How do you hold on to a patch of protein that is oily in the middle and charged at the edges? That was the problem posed by this site on a histidine kinase from Clostridia, where leucines, valines and aromatic rings lay alongside glutamates. A partner would have to cover the hydrocarbon while leaving the charges either paired or in water.

Here is the target sequence, which may be one domain of the protein: MKELSLNILDIAENSVKAGATLITVSLTQAGNVLTIEITDDGCGMDAETVRRVTDPFYTTRTTRRVGLGLPLLKLEAEQTGGTLTVTSRTAAQCPENHGTTVRATFHTDHIDCMPLGDVTATLVTLIQGHPQEELAFSHRTDAGTVTLDTRQLREVLGDVPLDTYEVLKWIEGYLREQYQSINQ

And here is the starting design, a minibinder of 63 residues: MSNKKNSKKLKEIKFRAMLKILREYVKAKKALRKSKDGDERRRIRRRMRRLERMYDAYARLYN

Folding the sequences together gives this model.
Amino acid sequence: MKELSLNILDIAENSVKAGATLITVSLTQAGNVLTIEITDDGCGMDAETVRRVTDPFYTTRTTRRVGLGLPLLKLEAEQTGGTLTVTSRTAAQCPENHGTTVRATFHTDHIDCMPLGDVTATLVTLIQGHPQEELAFSHRTDAGTVTLDTRQLREVLGDVPLDTYEVLKWIEGYLREQYQSINQ
Amino acid sequence: MSNKKNSKKLKEIKFRAMLKILREYVKAKKALRKSKDGDERRRIRRRMRRLERMYDAYARLYN
């Protein structure tokens, strides 16, 4: 991985595989700390599974189907002095409140901190690949906030799919315009 | 504070208007693909061009 936005895509893909109907991606830059938080309402993981999927040794010894995104993101956070935590509740134990939250912190002034990268491209790719999922995105900085909520898009678009070319181009422009607004 | 509230309201109007135009444009494009009548196809194309002009006008708001 050459940028954190690609890690975000990998983790969001895991939420889709877990049967999530809503994926929430929250980025917060406060001073020199970036917090990435990804929450889903998927089937969840028990404590043993959480331990396995965050263990770099376990992932290294198994095939690529064992969730390579979490151990890598953990290493990337920790090399900056940050952390990664995973909390999860299984659908079996919590039928009405299940899912997974991944929270990673990065000290962005650290020389080894990876760039965040092209978040707009990541979000468009995620929507294009999974137009049936709902995505709630926010990126909060000291200069302002960028948001996108596919539920609000569907309210207006009706039966028009989110993976329609013109809609994806609009989403891209909408996000890039917001980023330009806060970078001025 | 009222200028910031008005700015948010105008951005919401732009957001909803552009999405409504996109919805109608996509529907018209689908109808054009299904149409075999020349007069109907010309009418749909005129509607699509009008929607494009409306879209461009809204896109320039609040630049």

Every structure and binding outcome you will hear about came from computational prediction, with nothing measured at the bench.

The binder's first helix made nearly all the starting contacts. Its Phe15, Met18, Leu19 and Leu22 gathered around the target's Trp170, with Leu19 also reaching Leu153, Val156 and Leu157. On either side, the binder's Lys14 and Lys29 formed salt bridges with the target's Glu177 and Glu166. The second helix contributed Tyr55, again against Trp170. Each mutant was made from, and compared with, the best design so far, which I will call the template.

We begin with K14R, D39G and N63Q, whose combined effect on predicted binding was neutral. Arginine took over lysine's salt bridge to the target's Glu177, and Gln63, at the binder's tail, made a hydrogen bond to the same glutamate, which asparagine had only grazed. Position 39 stayed off the interface, while the binder's Arg23 lost touch with the target's Val160. Nothing here added up to a gain, so the template stayed.

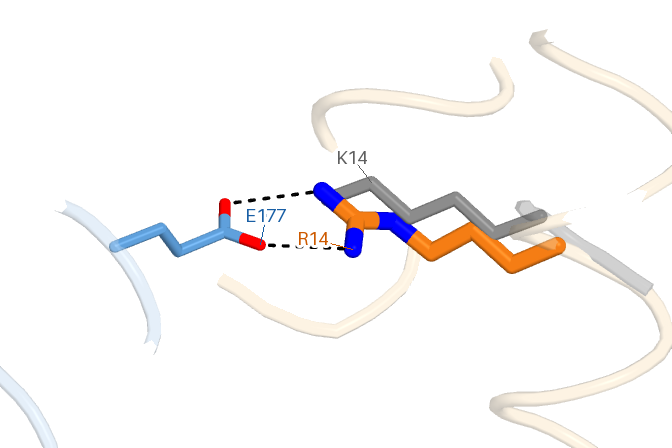
K14R beside the target's Glu177, with the old side chain in gray, the new one in orange and the target in blue. The close-ups each come from a single predicted structure, whose polar contacts are dashed; some don't hold up in repeat predictions, and the text doesn't count them.

For F15I, the computed verdict was a severely impaired binder. The phenyl ring had spanned the target's Gln152, Leu153, Trp170 and Tyr174. Isoleucine kept the two aromatic neighbours but no longer reached Gln152 or Leu153, and the binder's Arg23 lost its hydrogen bond to the backbone of the target's Val156. Both side chains are hydrophobic, so I infer that shape mattered: a short, branched group could not stand in for a broad, flat ring.

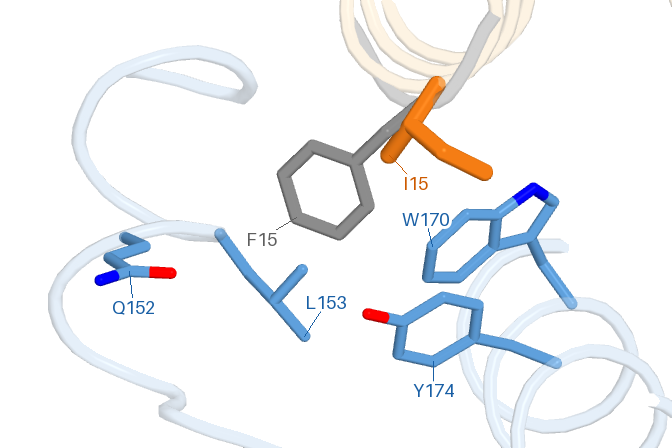
F15I among the target's Gln152, Leu153, Trp170 and Tyr174.

D39G alone likely made the binder neither tighter nor looser. Neither aspartate nor glycine had a lasting contact with the target from this spot in the second helix. Glycine can weaken a helix, but no cost showed up here.

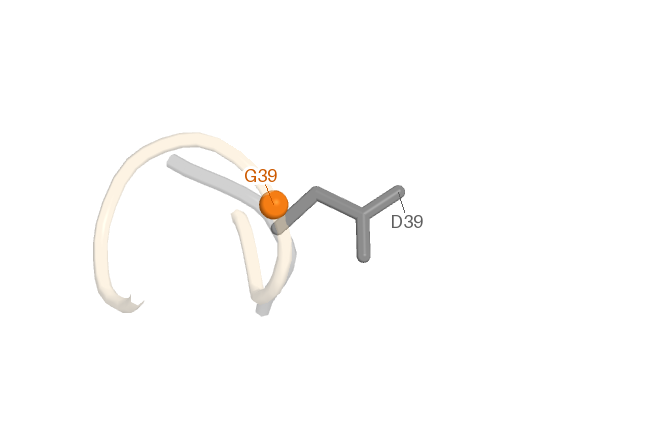
D39G, with no target residue near enough to draw.

The effect of K20S, R23M and K29N was a large reduction in predicted binding. The mutant could not be placed reliably on the target, so we can only reason from what was removed. Lys20 had leaned on the target's Val156, Arg23 had hydrogen bonded to that valine's backbone, and Lys29 had paired with Glu166. Methionine cannot donate arginine's hydrogen bond, and serine and asparagine are short and uncharged. Any of those changes could have contributed.

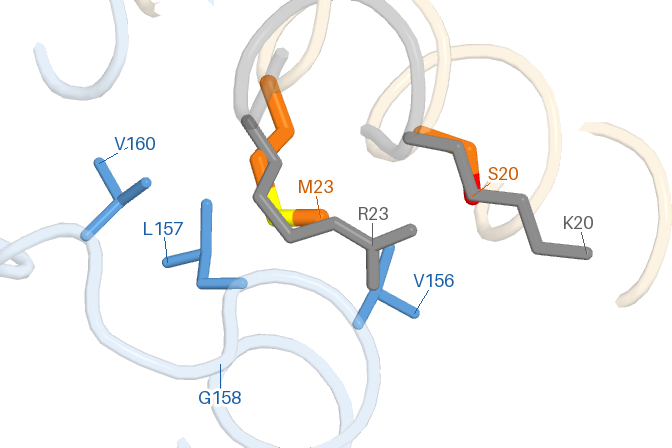
R23M and K20S near the target's Val156, Leu157, Gly158 and Val160.

K14R by itself earned the verdict of an equivalent binder in the model. The salt bridge to the target's Glu177 was there before and after, which suggests that either long, positive side chain could serve.

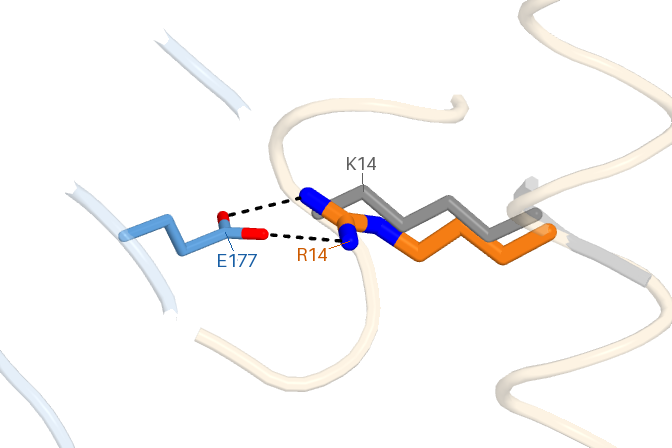
K14R and the target's Glu177.

F15L, Y25H and K29R together likely made a far looser binder, and no dependable pose emerged. Leucine removed the ring that had lain against the target's Trp170 and Tyr174, histidine shrank the side chain resting on Glu166, and arginine changed the shape of that glutamate's positive partner. Given the isoleucine result, I would suspect position 15, but this mutant could not separate the three.

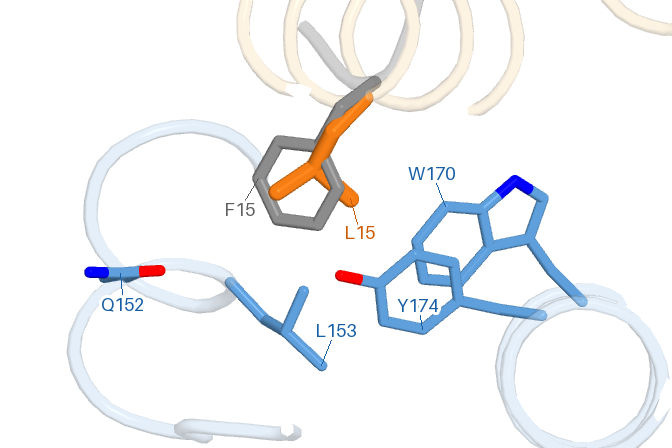
F15L with the target's Gln152, Leu153, Trp170 and Tyr174.

With L19F, L22A and R23W, the predicted effect was a steep drop in binding. Leu19 had sat in the middle of the target's hydrophobic patch, Leu22 against Trp170 and Glu166, and Arg23 along Leu157 and Val160. Large rings at 19 and 23 may have crowded the surface while alanine left a gap at 22. With the binder's position uncertain, that remained conjecture.

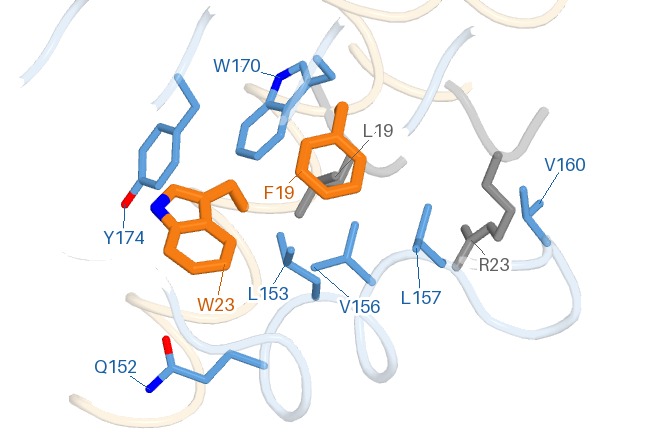
L19F and R23W, with target residues including Leu153, Val156, Leu157, Val160 and Trp170.

The modelled verdict on R16I, M18F and L19V was a badly impaired binder, again without a trustworthy pose. Arg16 had touched the target's Val156, Met18 its Trp170, and Leu19 both. All three replacements were hydrophobic, so extra greasiness was evidently not enough. Valine has less reach than leucine, phenylalanine is stiffer than methionine, and both valine and isoleucine branch close to the backbone, which suits a helix less well.

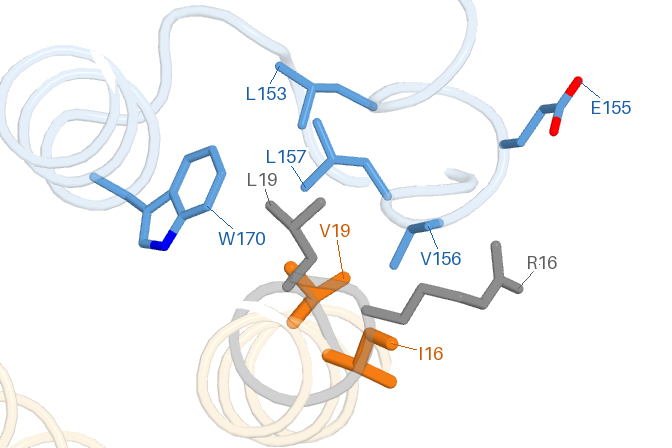
L19V and R16I near the target's Leu153, Glu155, Val156, Leu157 and Trp170.

K20I, L22P and Y55N were expected to loosen the binder greatly, and the model found no convincing placement. Leu22 and Tyr55 had both covered the target's Trp170, and Lys20 had rested on Val156. Proline lacks the backbone hydrogen a helix needs, so it may have bent the main binding helix, while asparagine offered little of tyrosine's surface.

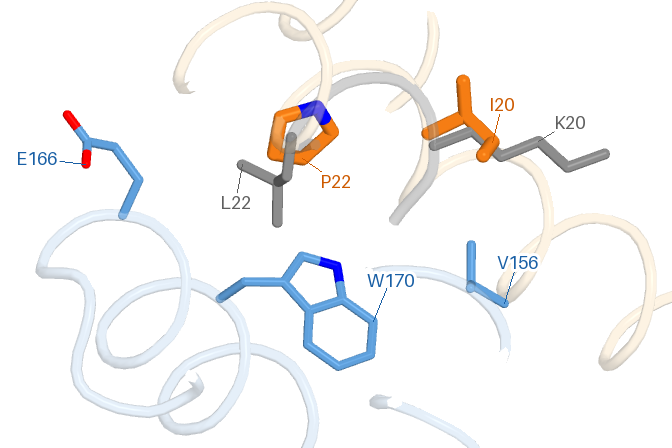
K20I and L22P, laid onto the earlier design's pose, with the target's Val156, Glu166 and Trp170.

The effect of F15W, R16P and L19M on computed binding was a sharp reduction, with the pose unresolved. These positions had together faced the target's Leu153, Val156 and Trp170. Proline could have disrupted the helix just where it met that patch, so we cannot say whether tryptophan or methionine would have been tolerated alone.

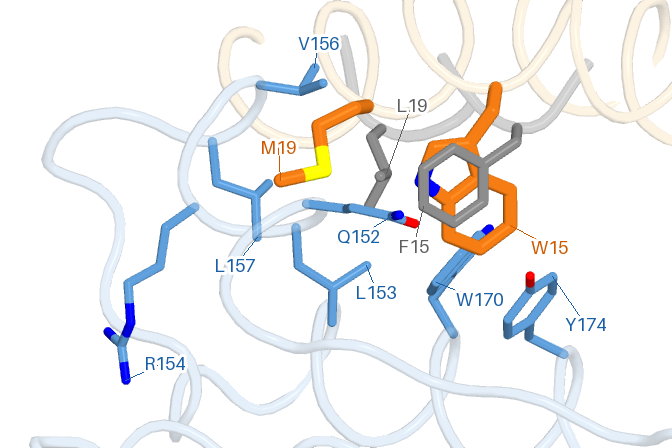
L19M and F15W, laid onto the earlier design's pose, with target residues including Leu153, Val156, Trp170 and Tyr174.

For N63Q alone, the prediction was an equivalent binder. Glutamine, like asparagine, merely brushed the target's Glu177. The hydrogen bond seen in the earlier triple mutant did not recur, suggesting that the tail was no firm anchor.

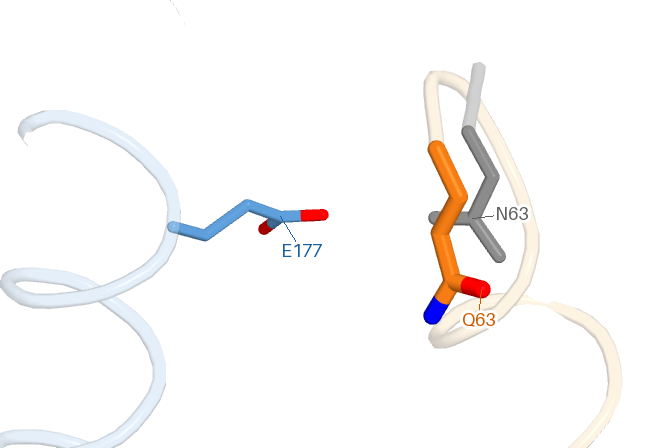
N63Q beside the target's Glu177.

K29L likely made the binder much looser. Lysine's salt bridge with the target's Glu166 gave way to a glancing contact from leucine, which has no charge to offer a carboxylate. The binder's Tyr55 gained a hydrogen bond to the target's Trp170, and Arg23 slipped off Val160, but that slip had also occurred in a neutral mutant. The lost charge pair was therefore the most plausible cause. Remember that the mutant with arginine here also did poorly, though with other substitutions aboard, so we cannot assume any positive residue would do.

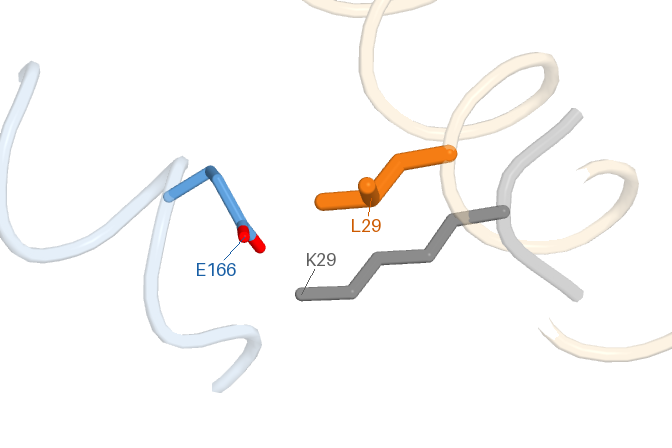
K29L and the target's Glu166.

K14Q, L19I and R23V brought a large reduction in predicted binding and left no credible pose. Glutamine removed the charge facing the target's Glu177, isoleucine reshaped the central contact with Leu153 and Trp170, and valine could not supply arginine's hydrogen bond to the Val156 backbone. Their separate costs remained unknown.

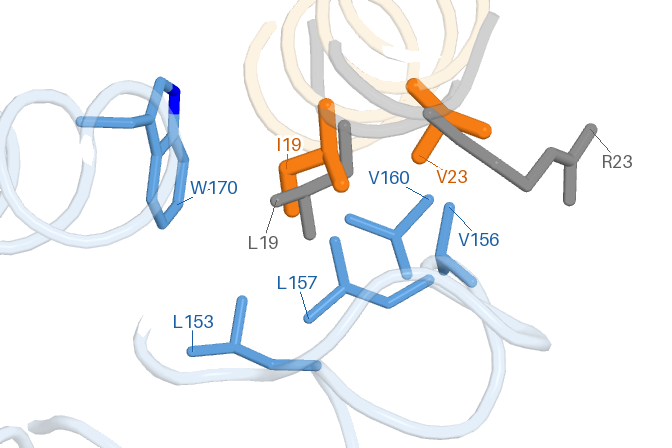
L19I and R23V with the target's Leu153, Val156, Leu157, Val160 and Trp170.

For S7Y, R16Y and N63Q, the computed verdict was an improved binder. Tyr16 lay against the target's Val156, as arginine had. Position 7 made no lasting contact either way, and position 63 still only skimmed Glu177. Meanwhile the binder's Lys20 and Arg23 came away from the target's Val156 and Val160, respectively. A tyrosine ring might cover a valine better than a flexible, charged chain does, and N63Q alone had been neutral, but neither tyrosine was tested separately and the contacts showed no obvious gain. This mutant became the template, with all three substitutions carried forward.

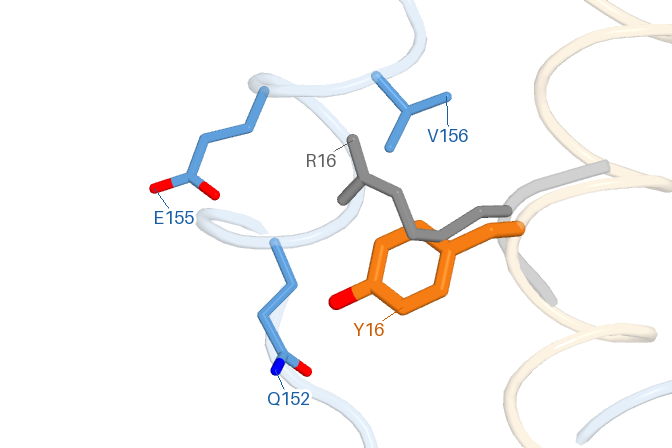
R16Y near the target's Gln152, Glu155 and Val156.

N3A likely left binding neither tighter nor looser than in the new template. Alanine generally favors a helix, but this position near the binder's amino terminus had no regular contact with the target in either form. The substitution was not kept.

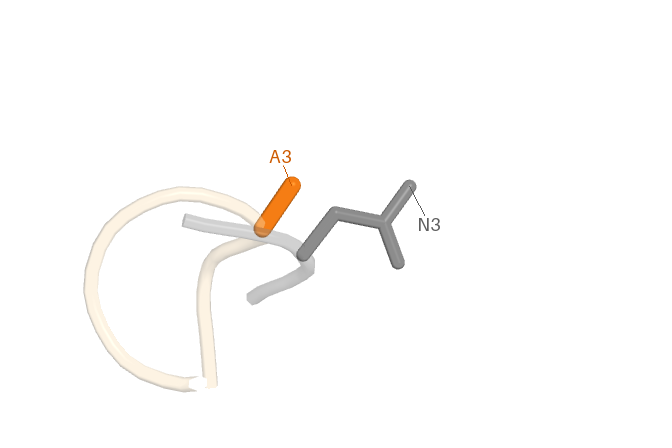
N3A, with no target residue close enough to draw.

The effect of L19K, K29W and Q63P was a major reduction in modelled binding, with no reliable pose. Lysine put a charge where leucine had nestled among the target's Leu153, Val156, Leu157 and Trp170, and tryptophan removed the positive partner of Glu166. Either could have been costly. Proline replaced a tail residue that had hardly met the target, making it a less likely culprit.

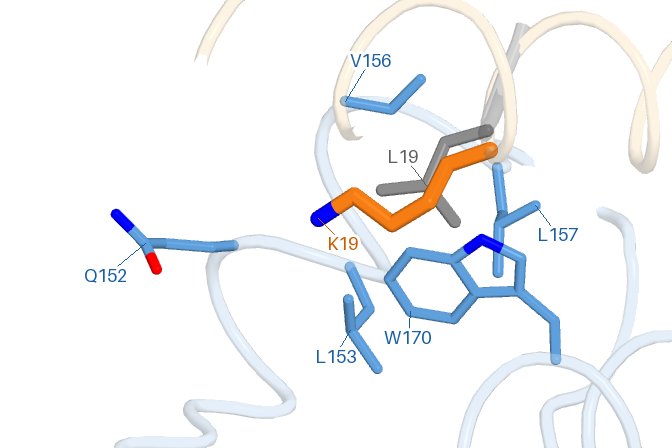
L19K, laid onto the earlier design's pose, among the target's Gln152, Leu153, Val156, Leu157 and Trp170.

On R60K, the predicted verdict was an improved binder. Neither arginine nor lysine kept up a contact with the target from this position in the second helix, yet the first helix's contacts shifted. The binder's Lys8 gained a hydrogen bond to the backbone of the target's Thr145, and Lys11 gained a salt bridge to Glu177 and a hydrogen bond to Ser181. In exchange, Lys14 gave up Glu177, Phe15 left Leu153, and Met18 left Trp170. The benefit appeared to be indirect, and the contacts did not reveal how so mild a substitution caused it. R60K was kept.

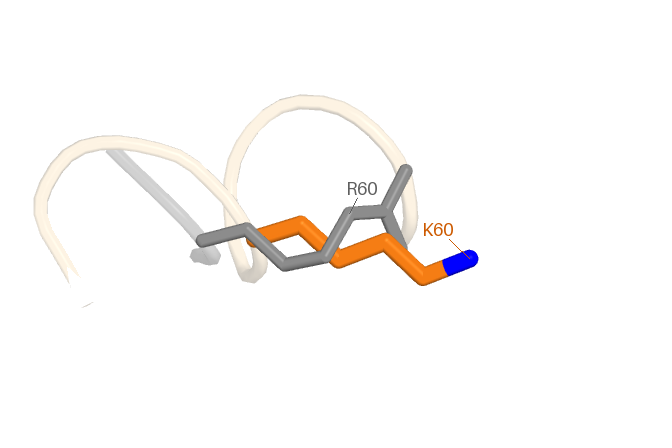
R60K, with no target residue within drawing range.

That mutant was the best design overall. It carried S7Y, R16Y, R60K and N63Q, had a confidently modelled interface, and was predicted to bind better than the starting design.

Here is its sequence: MSNKKNYKKLKEIKFYAMLKILREYVKAKKALRKSKDGDERRRIRRRMRRLERMYDAYAKLYQ

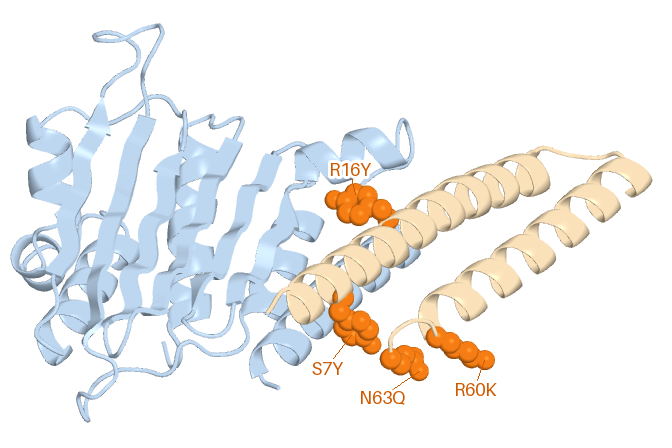
The whole final complex, with the target in pale blue, the binder in pale orange and the side chains that differ from the start as orange spheres.

So what did this target want? The predictions favored a continuous helix with a well-fitted hydrophobic face. Phenylalanine at binder position 15 lay along the target's Trp170, Gly173 and Tyr174, while Leu19 bridged Leu153, Val156, Leu157 and Trp170. The binder's Leu22 and Tyr55 also covered that tryptophan, Val26 met the target's Val160 and Thr164, and Tyr16 rested on Leu153 and Val156 with a hydrogen bond to Gln152.

Around that core, the predictions favored long, positive side chains: Lys29 for the target's Glu166, Arg23 for the Val156 backbone, and a partner for Glu177, which ended up being Lys11. The binder's Lys8 and Glu12 added hydrogen bonds to the target's Thr145 backbone and Tyr174.

The clearest things to avoid, each tested alone, were trading the ring at 15 for isoleucine and the charge at 29 for leucine. The predictions also argued against replacing Leu19 or Arg23, or putting proline in the binding helix, although those changes always came with other substitutions.